The target is the intervening sequence protein from Candidatus Roizmanbacteria.

Target sequence: MIRSFRDLEIYNVSFNLMIIIHKEVIKFPLIEKNDLISQMRRASKSIPVNIAEGWAKRVHEKEFKKHLGSALGSANEMEVHLETAKALNYLNKSMSDNLIIKYQRLGGKISNLIKRWKT

Starting minibinder sequence: MELTEDQKKLLEAAKKLLEEYKKSDKPGEAIGALIAIRYYIGLLDPVLSPVEEFIKEVDEVIDEKLDELVEKLIKNE

Here is the predicted structure of the unmutated complex.
């Protein structure tokens, strides 16, 4: 039985992806500091934060789904940011494709939780 | 809109944890604890104004600890 947001697969996956993204964006050109770097840091952090905050409200179905919706939106943003980083050659194709797939799978898991959550 | 006394106590405990983890030299642990503060904020059923500023501060400290964690990870590579 899940007793903490830390027991959620989507939390742990999103947390680990957040760390990977923060390591990778330091390699981007400094011109991106207040643009693509900032956007990717914000979006990747938003996912585990919304999962944790939403879990506190999980007995209120609509509030939990609202936070999960925000997390899903941020996962979709990360896919776009990674395509941009790939197009600008900030990440090699293998790394960017791998991360895009991981965010797509994360988004699918969040979407499934939204669909099945009943209170 | 006013916080209840229990909500005030919870918020004060969260503020003490934030100040404690600002000083931490273990940024991986700090990030996890700071996200747990966001969980506890989710329990408050919040009054927007006082909680909104505190949320921004928590998020800023998470960013600082992420910077520290990445720096440590690079040094250990």
């Amino acid at each position: 039985m899940i007793r903490s947001f830390r027991d959620l697969e989507i939390y742990n996956v999103s947390f680990n992806l957040m760390i990977i993204i923060h390591k990778e964006v330091i390699k981007f050109p400094l011109i991106e500091k207040n643009d693509l770097i900032s956007q990717m840091r914000r979006a990747s952090k938003s996912i585990p934060v919304n999962i944790a905050e939403g879990w506190a409200k999980r007995v209120h179905e609509k509030e939990f789904k609202k936070h999960l919706g925000s997390a899903l939106g941020s996962a979709n943003e990360m896919e776009v940011h990674l395509e941009t980083a790939k197009a600008l050659n900030y990440l090699n194709k293998s790394m960017s494709d791998n991360l895009i797939i991981k965010y797509q799978r994360l988004g699918g898991k969040i979407s499934n939780l939204i669909k099945r959550w009943k209170t | 809109m006013e916080l209840t006394e229990d909500q005030k106590k919870l918020l004060e405990a969260a503020k003490k944890l934030l100040e404690e983890y600002k000083k931490s030299d273990k940024p991986g642990e700090a990030i996890g604890a700071l996200i747990a503060i966001r969980y506890y904020i989710g329990l408050l059923d919040p009054v927007l104004s006082p909680v909104e500023e505190f949320i921004k501060e928590v998020d800023e400290v998470i960013d600082e600890k992420l910077d520290e964690l990445v720096e440590k990870l690079i040094k250990n590579e």

All structures and binding effects described here were predicted by computation, and none was measured in a laboratory.

## Mutant 1

The changes I35F and D63S were made in the starting binder, the first parent. I35, on helix 2, packed against target F5, Y11, F15 and V49. D63, on helix 3, had a backbone hydrogen bond with target R41 and a salt bridge with K45.

Predicted binding was far worse than the parent's, and no reliable complex emerged. Phenylalanine may have crowded the hydrophobic patch, while serine could not keep the salt bridge.

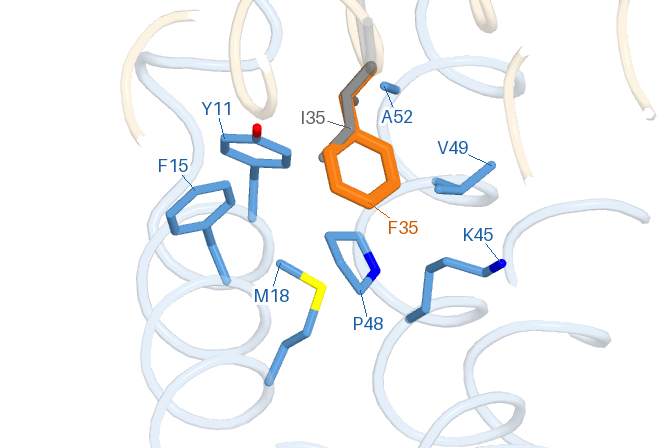
I35F beside target Y11, F15 and V49, with the old side chain gray, the new one orange and target residues blue. Only one of the repeated predictions is pictured each time, with dashes for its possible hydrogen bonds; the text goes by what most predictions agree on, which may be fewer bonds.

## Mutant 2

D59S and L66E altered helix 3, where D59 had a backbone hydrogen bond with target K45 and L66 lay against target M18 and H22.

The model suggested that these changes would severely compromise binding, and it found no convincing pose. Burying a charge beside M18 was a plausible cause.

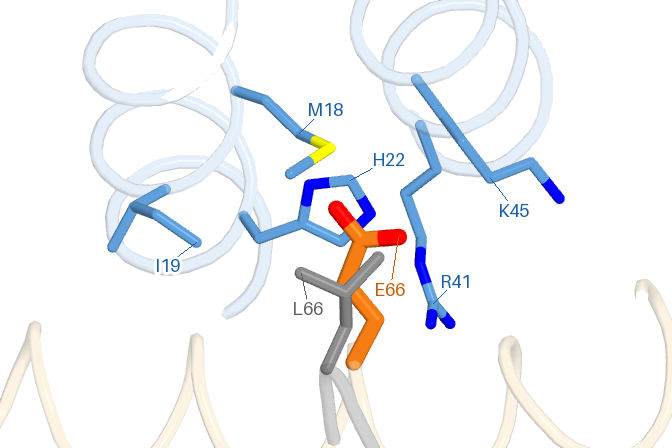
L66E near target M18, I19 and H22.

## Mutant 3

G28L and I62M replaced a helix 2 glycine with no steady target contact and a helix 3 isoleucine that touched target K45.

The pair likely favored complex formation, and this mutant became the parent. L28 reached target F15, while M62 touched M18 and V49 as well as K45. Binder D59 also gained a salt bridge with K45. Both new side chains probably helped cover exposed hydrophobic surface.

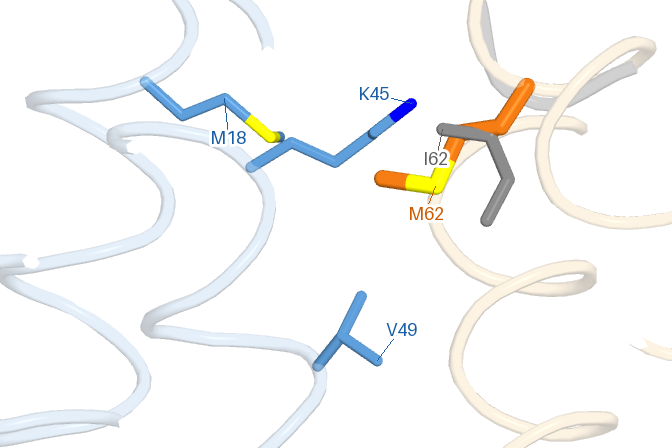
I62M with target M18, K45 and V49.

## Mutant 4

G42K and M62A came next. Loop residue G42 only grazed target E53, A56 and K57, whereas M62 rested on M18, K45 and V49.

Compared with the parent, the changes produced much looser predicted binding, with no dependable pose. Alanine presumably left a gap where methionine had packed, and lysine may have fitted the loop poorly.

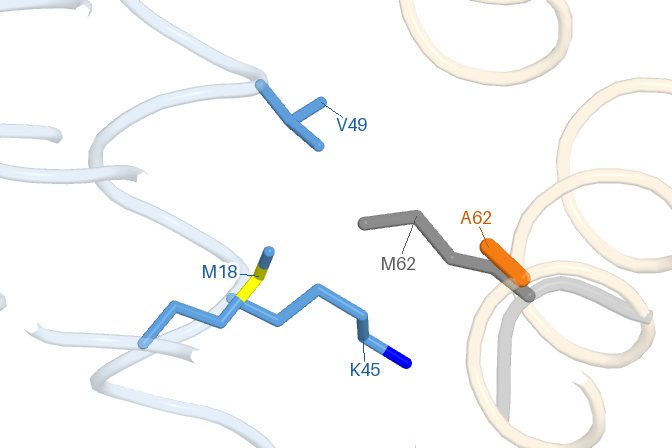
M62A near target M18, K45 and V49.

## Mutant 5

G32K and Y39A both lay on helix 2. G32 had a backbone hydrogen bond with target R6, and Y39 spread across target F5, A52, W55 and A56.

Computed binding was better than the parent's, so both changes were carried forward. K32 kept the bond and added packing on F15, while A39 touched only A52. Binder G42 gained a backbone hydrogen bond with target K57, although the D59 salt bridge and M62's contact with M18 disappeared. Removing the ring may have let the neighboring loop settle closer.

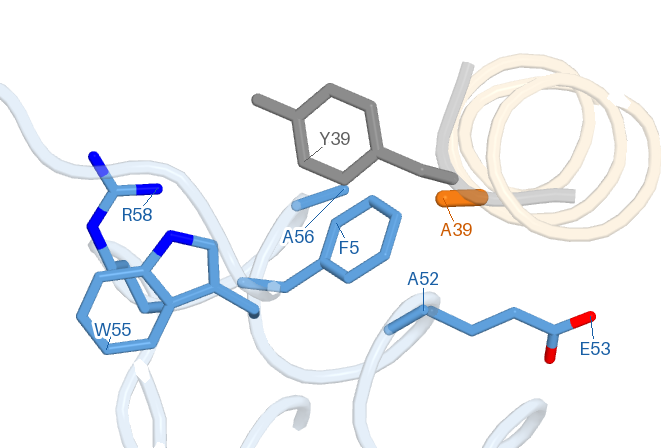
Y39A with target F5, A52, W55 and A56.

## Mutant 6

L28F and A39I enlarged two helix 2 residues, which touched target F15 and A52, respectively.

Binding would probably be greatly weakened by this pair. F28 still met F15, and I39 added F5 and E53. On helix 3, M62 traded target V49 for M18, D63 packed on R41, and I74 lost I26. The added bulk may have shifted the binder, though the contacts did not clearly explain so large a loss.

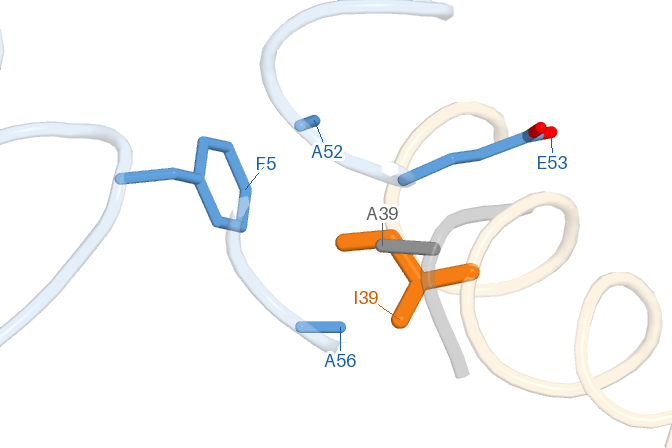
A39I with target F5, A52 and E53.

## Mutant 7

K32E and D67S altered two charged residues. K32 contacted target R6 and F15, and D67, on helix 3, formed a salt bridge with target R41.

The changes likely left complex formation about the same, and the parent was retained. E32 preserved the backbone bond and F15 packing, while S67 hydrogen-bonded to R41. Neither original charge appeared essential.

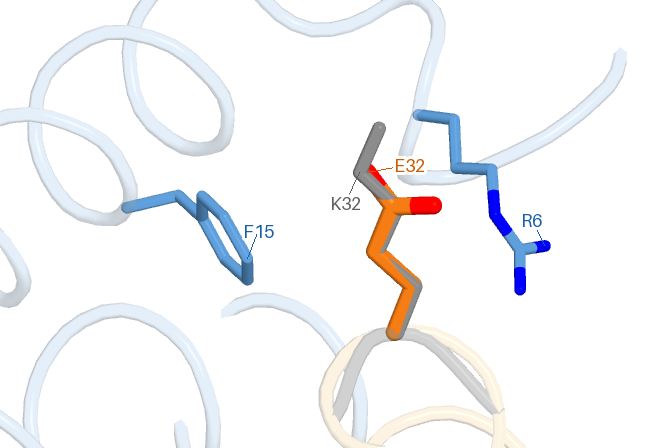
K32E with target R6 and F15.

## Mutant 8

D67W and V70D replaced the aspartate paired with target R41 and a helix 3 valine nestled against target H22, K23 and I26.

The mutant was expected to bind much more loosely than the parent. W67 lay on R41, and D70 took over the salt bridge while still touching H22 and I26. Binder L73 met target K23, but binder E77 lost its salt bridge there. The new ion pair probably could not repay the cost of placing a carboxylate against I26.

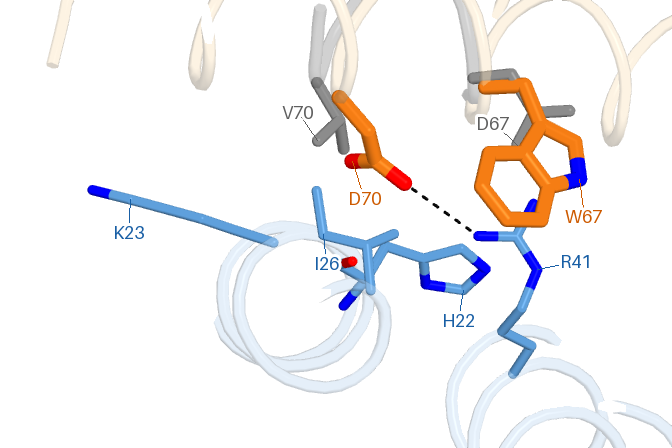
V70D and D67W with target H22, K23, I26 and R41.

## Mutant 9

L43E and L66Q made two leucines polar. L43, in the loop, touched target A56, and L66 covered M18 and H22.

Modelled binding fell far below the parent's, with no well-defined complex. Mutants with charged and neutral polar residues at 66 had now both fared badly, suggesting a need for hydrophobic packing, although neither change was tested alone.

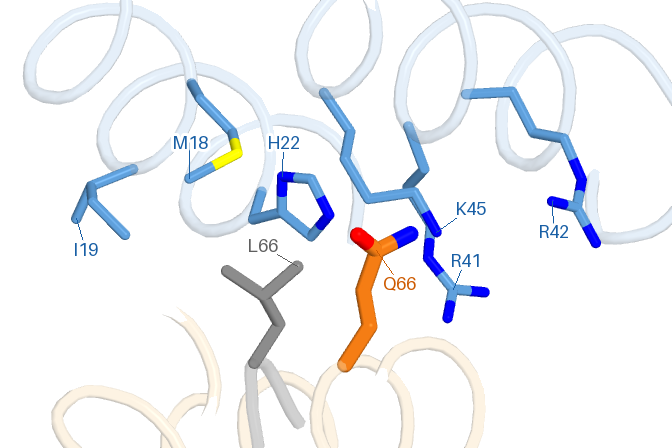
L66Q near target M18, I19 and H22.

## Mutant 10

D59S and I74L were made on helix 3. In this parent D59 scarcely reached target K45, and I74 packed against target I26.

Binding would probably be almost untouched, and the parent stayed. S59 hydrogen-bonded to K45, and L74 kept the I26 contact. Binder L73 gained target K23, while binder R38 lost V49. This tolerance pointed to L66E as the likelier problem in mutant 2, although the parents differed.

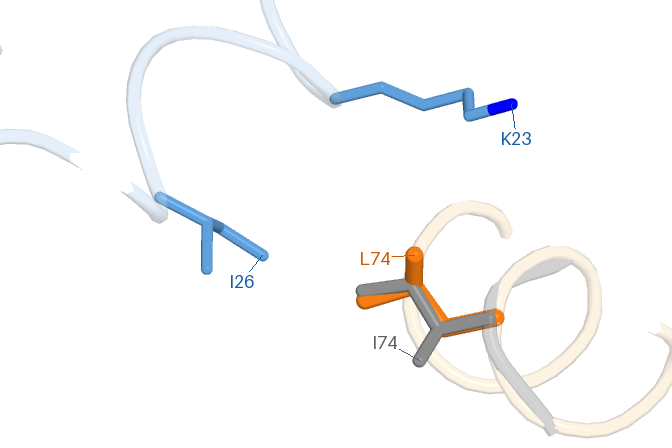
I74L with target K23 and I26.

## Mutant 11

I35R and D63E replaced the isoleucine lying on target F5, Y11 and F15 and the aspartate bonded to R41 and K45.

The pair likely disfavored complex formation strongly, and no trustworthy pose was obtained. Glutamate preserved the negative charge, so suspicion fell mainly on arginine, which brought a long, charged side chain to an aromatic patch.

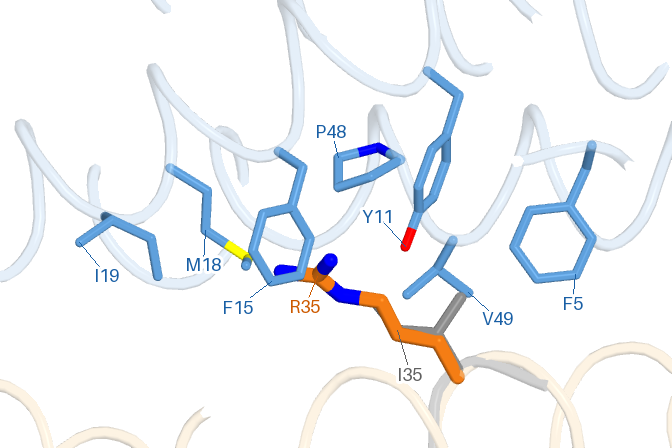
I35R near target F5, Y11 and F15.

## Mutant 12

L28A and I35Q changed two helix 2 residues that shared target F15, with I35 also touching F5 and Y11.

They produced far looser computed binding than the parent's, without a settled pose. Shortening one side chain and making the other polar probably left the aromatic patch poorly covered.

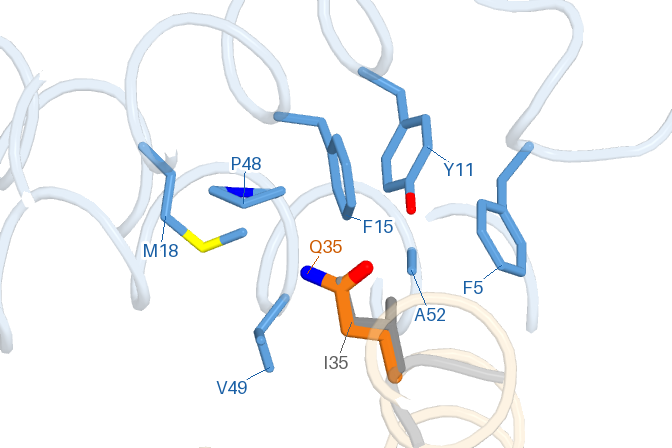
I35Q near target F5, Y11 and F15.

## Mutant 13

K32R and R38L also lay on helix 2. K32 contacted target R6 and F15, while R38 packed on V49 and formed a salt bridge with E53.

Predicted binding was much worse than the parent's, and the binder had no clear placement. Since position 32 had accepted glycine, lysine and glutamate, losing the R38 salt bridge seemed the likelier cause.

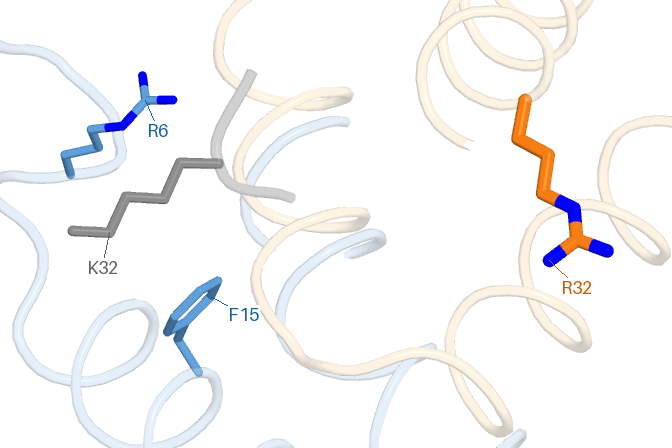
K32R near target R6 and F15.

## Mutant 14

A39Y and G42K replaced the alanine touching target A52 and the glycine whose backbone bonded to target K57.

These changes would probably impair binding severely. Y39 again reached F5, W55 and A56, and K42 packed on E53, but the backbone bonds to target K57 and R6 were lost. Two large side chains may have held this part of the binder away from the target.

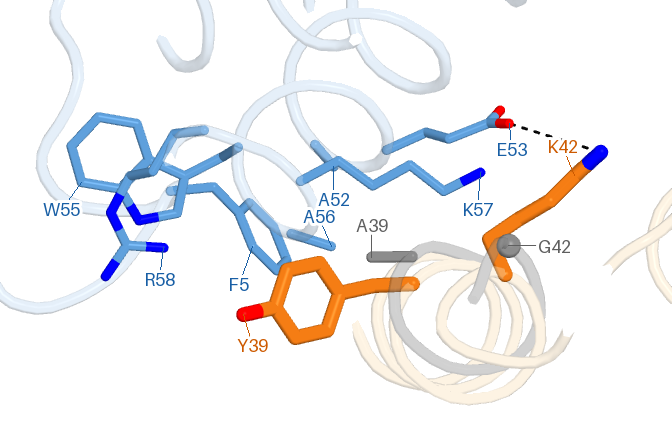
A39Y and G42K with target F5, E53, W55, A56 and K57.

## Mutant 15

A33W and L43M changed a helix 2 alanine that just brushed target R6 and the loop leucine on target A56.

Together they likely made complex formation far less favorable, and no credible pose resulted. Tryptophan may have lacked room, but the contacts offered no firm explanation.

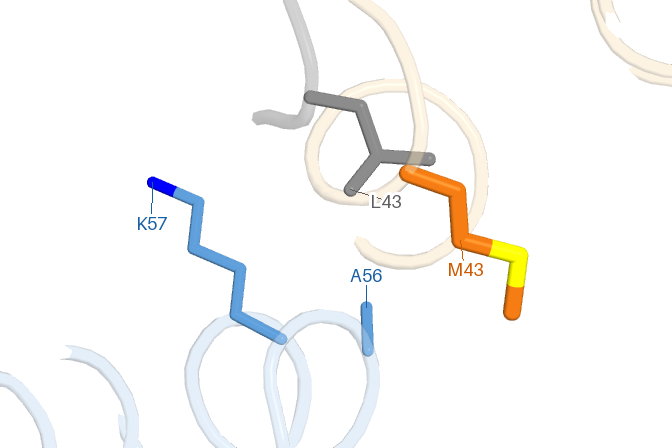
L43M near target A56 and K57.

## Mutant 16

G42A and L43F altered adjacent loop residues. G42 had the backbone bond to target K57, and L43 rested on target A56.

The pair produced tighter predicted binding than the parent's and was kept. A42 retained the bond and packed on E53 and K57, while F43 extended across A56, K57 and H60. Binder R38 also packed on E53, although K32 lost its bond to target R6. A methyl group and a ring probably filled out the loop's contact surface, but their contributions were not separated.

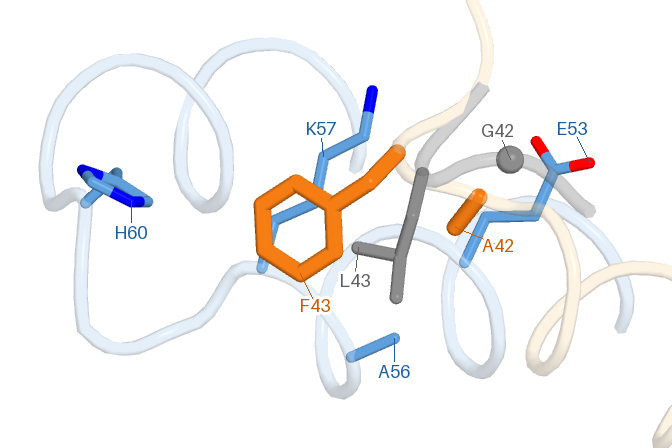
L43F and G42A with target E53, A56, K57 and H60.

## What the predictions favored

The best design was mutant 16, carrying G28L, G32K, Y39A, G42A, L43F and I62M. It had a confidently modelled interface and was predicted to bind far better than the starting binder.

Final sequence: MELTEDQKKLLEAAKKLLEEYKKSDKPLEAIKALIAIRAYIAFLDPVLSPVEEFIKEVDEVMDEKLDELVEKLIKNE

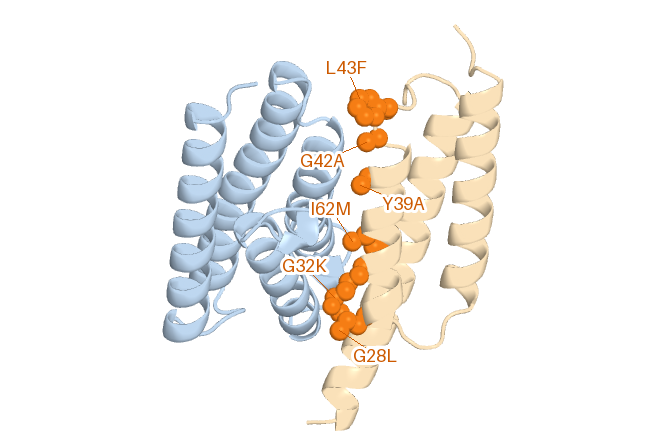
The final complex, with the target pale blue, the binder pale orange and side chains differing from the start as orange spheres.

Because changes came in pairs, preferences at single positions remained inferences. On helix 2, the predictions favored aliphatic L28, I31 and I35 over the target's aromatic patch around F15, with R38 paired to target E53. Alanine suited binder positions 39 and 42, alongside an aromatic residue at 43 facing target A56, K57 and H60.

On helix 3, they favored M62 against target K45 and V49, and hydrophobic L66, L69, V70 and I74 along target M18, I19, H22 and I26. Binder D63, D67 and E77 complemented target K45, R41 and K23. Positions 32, 59, 67 and 74 allowed some variation.

The predictions argued against polar residues at binder positions 35, 66 and 70, aromatic bulk at 35, large side chains at 39 and 42, and removal of the packing at 62 or the salt bridge at 38.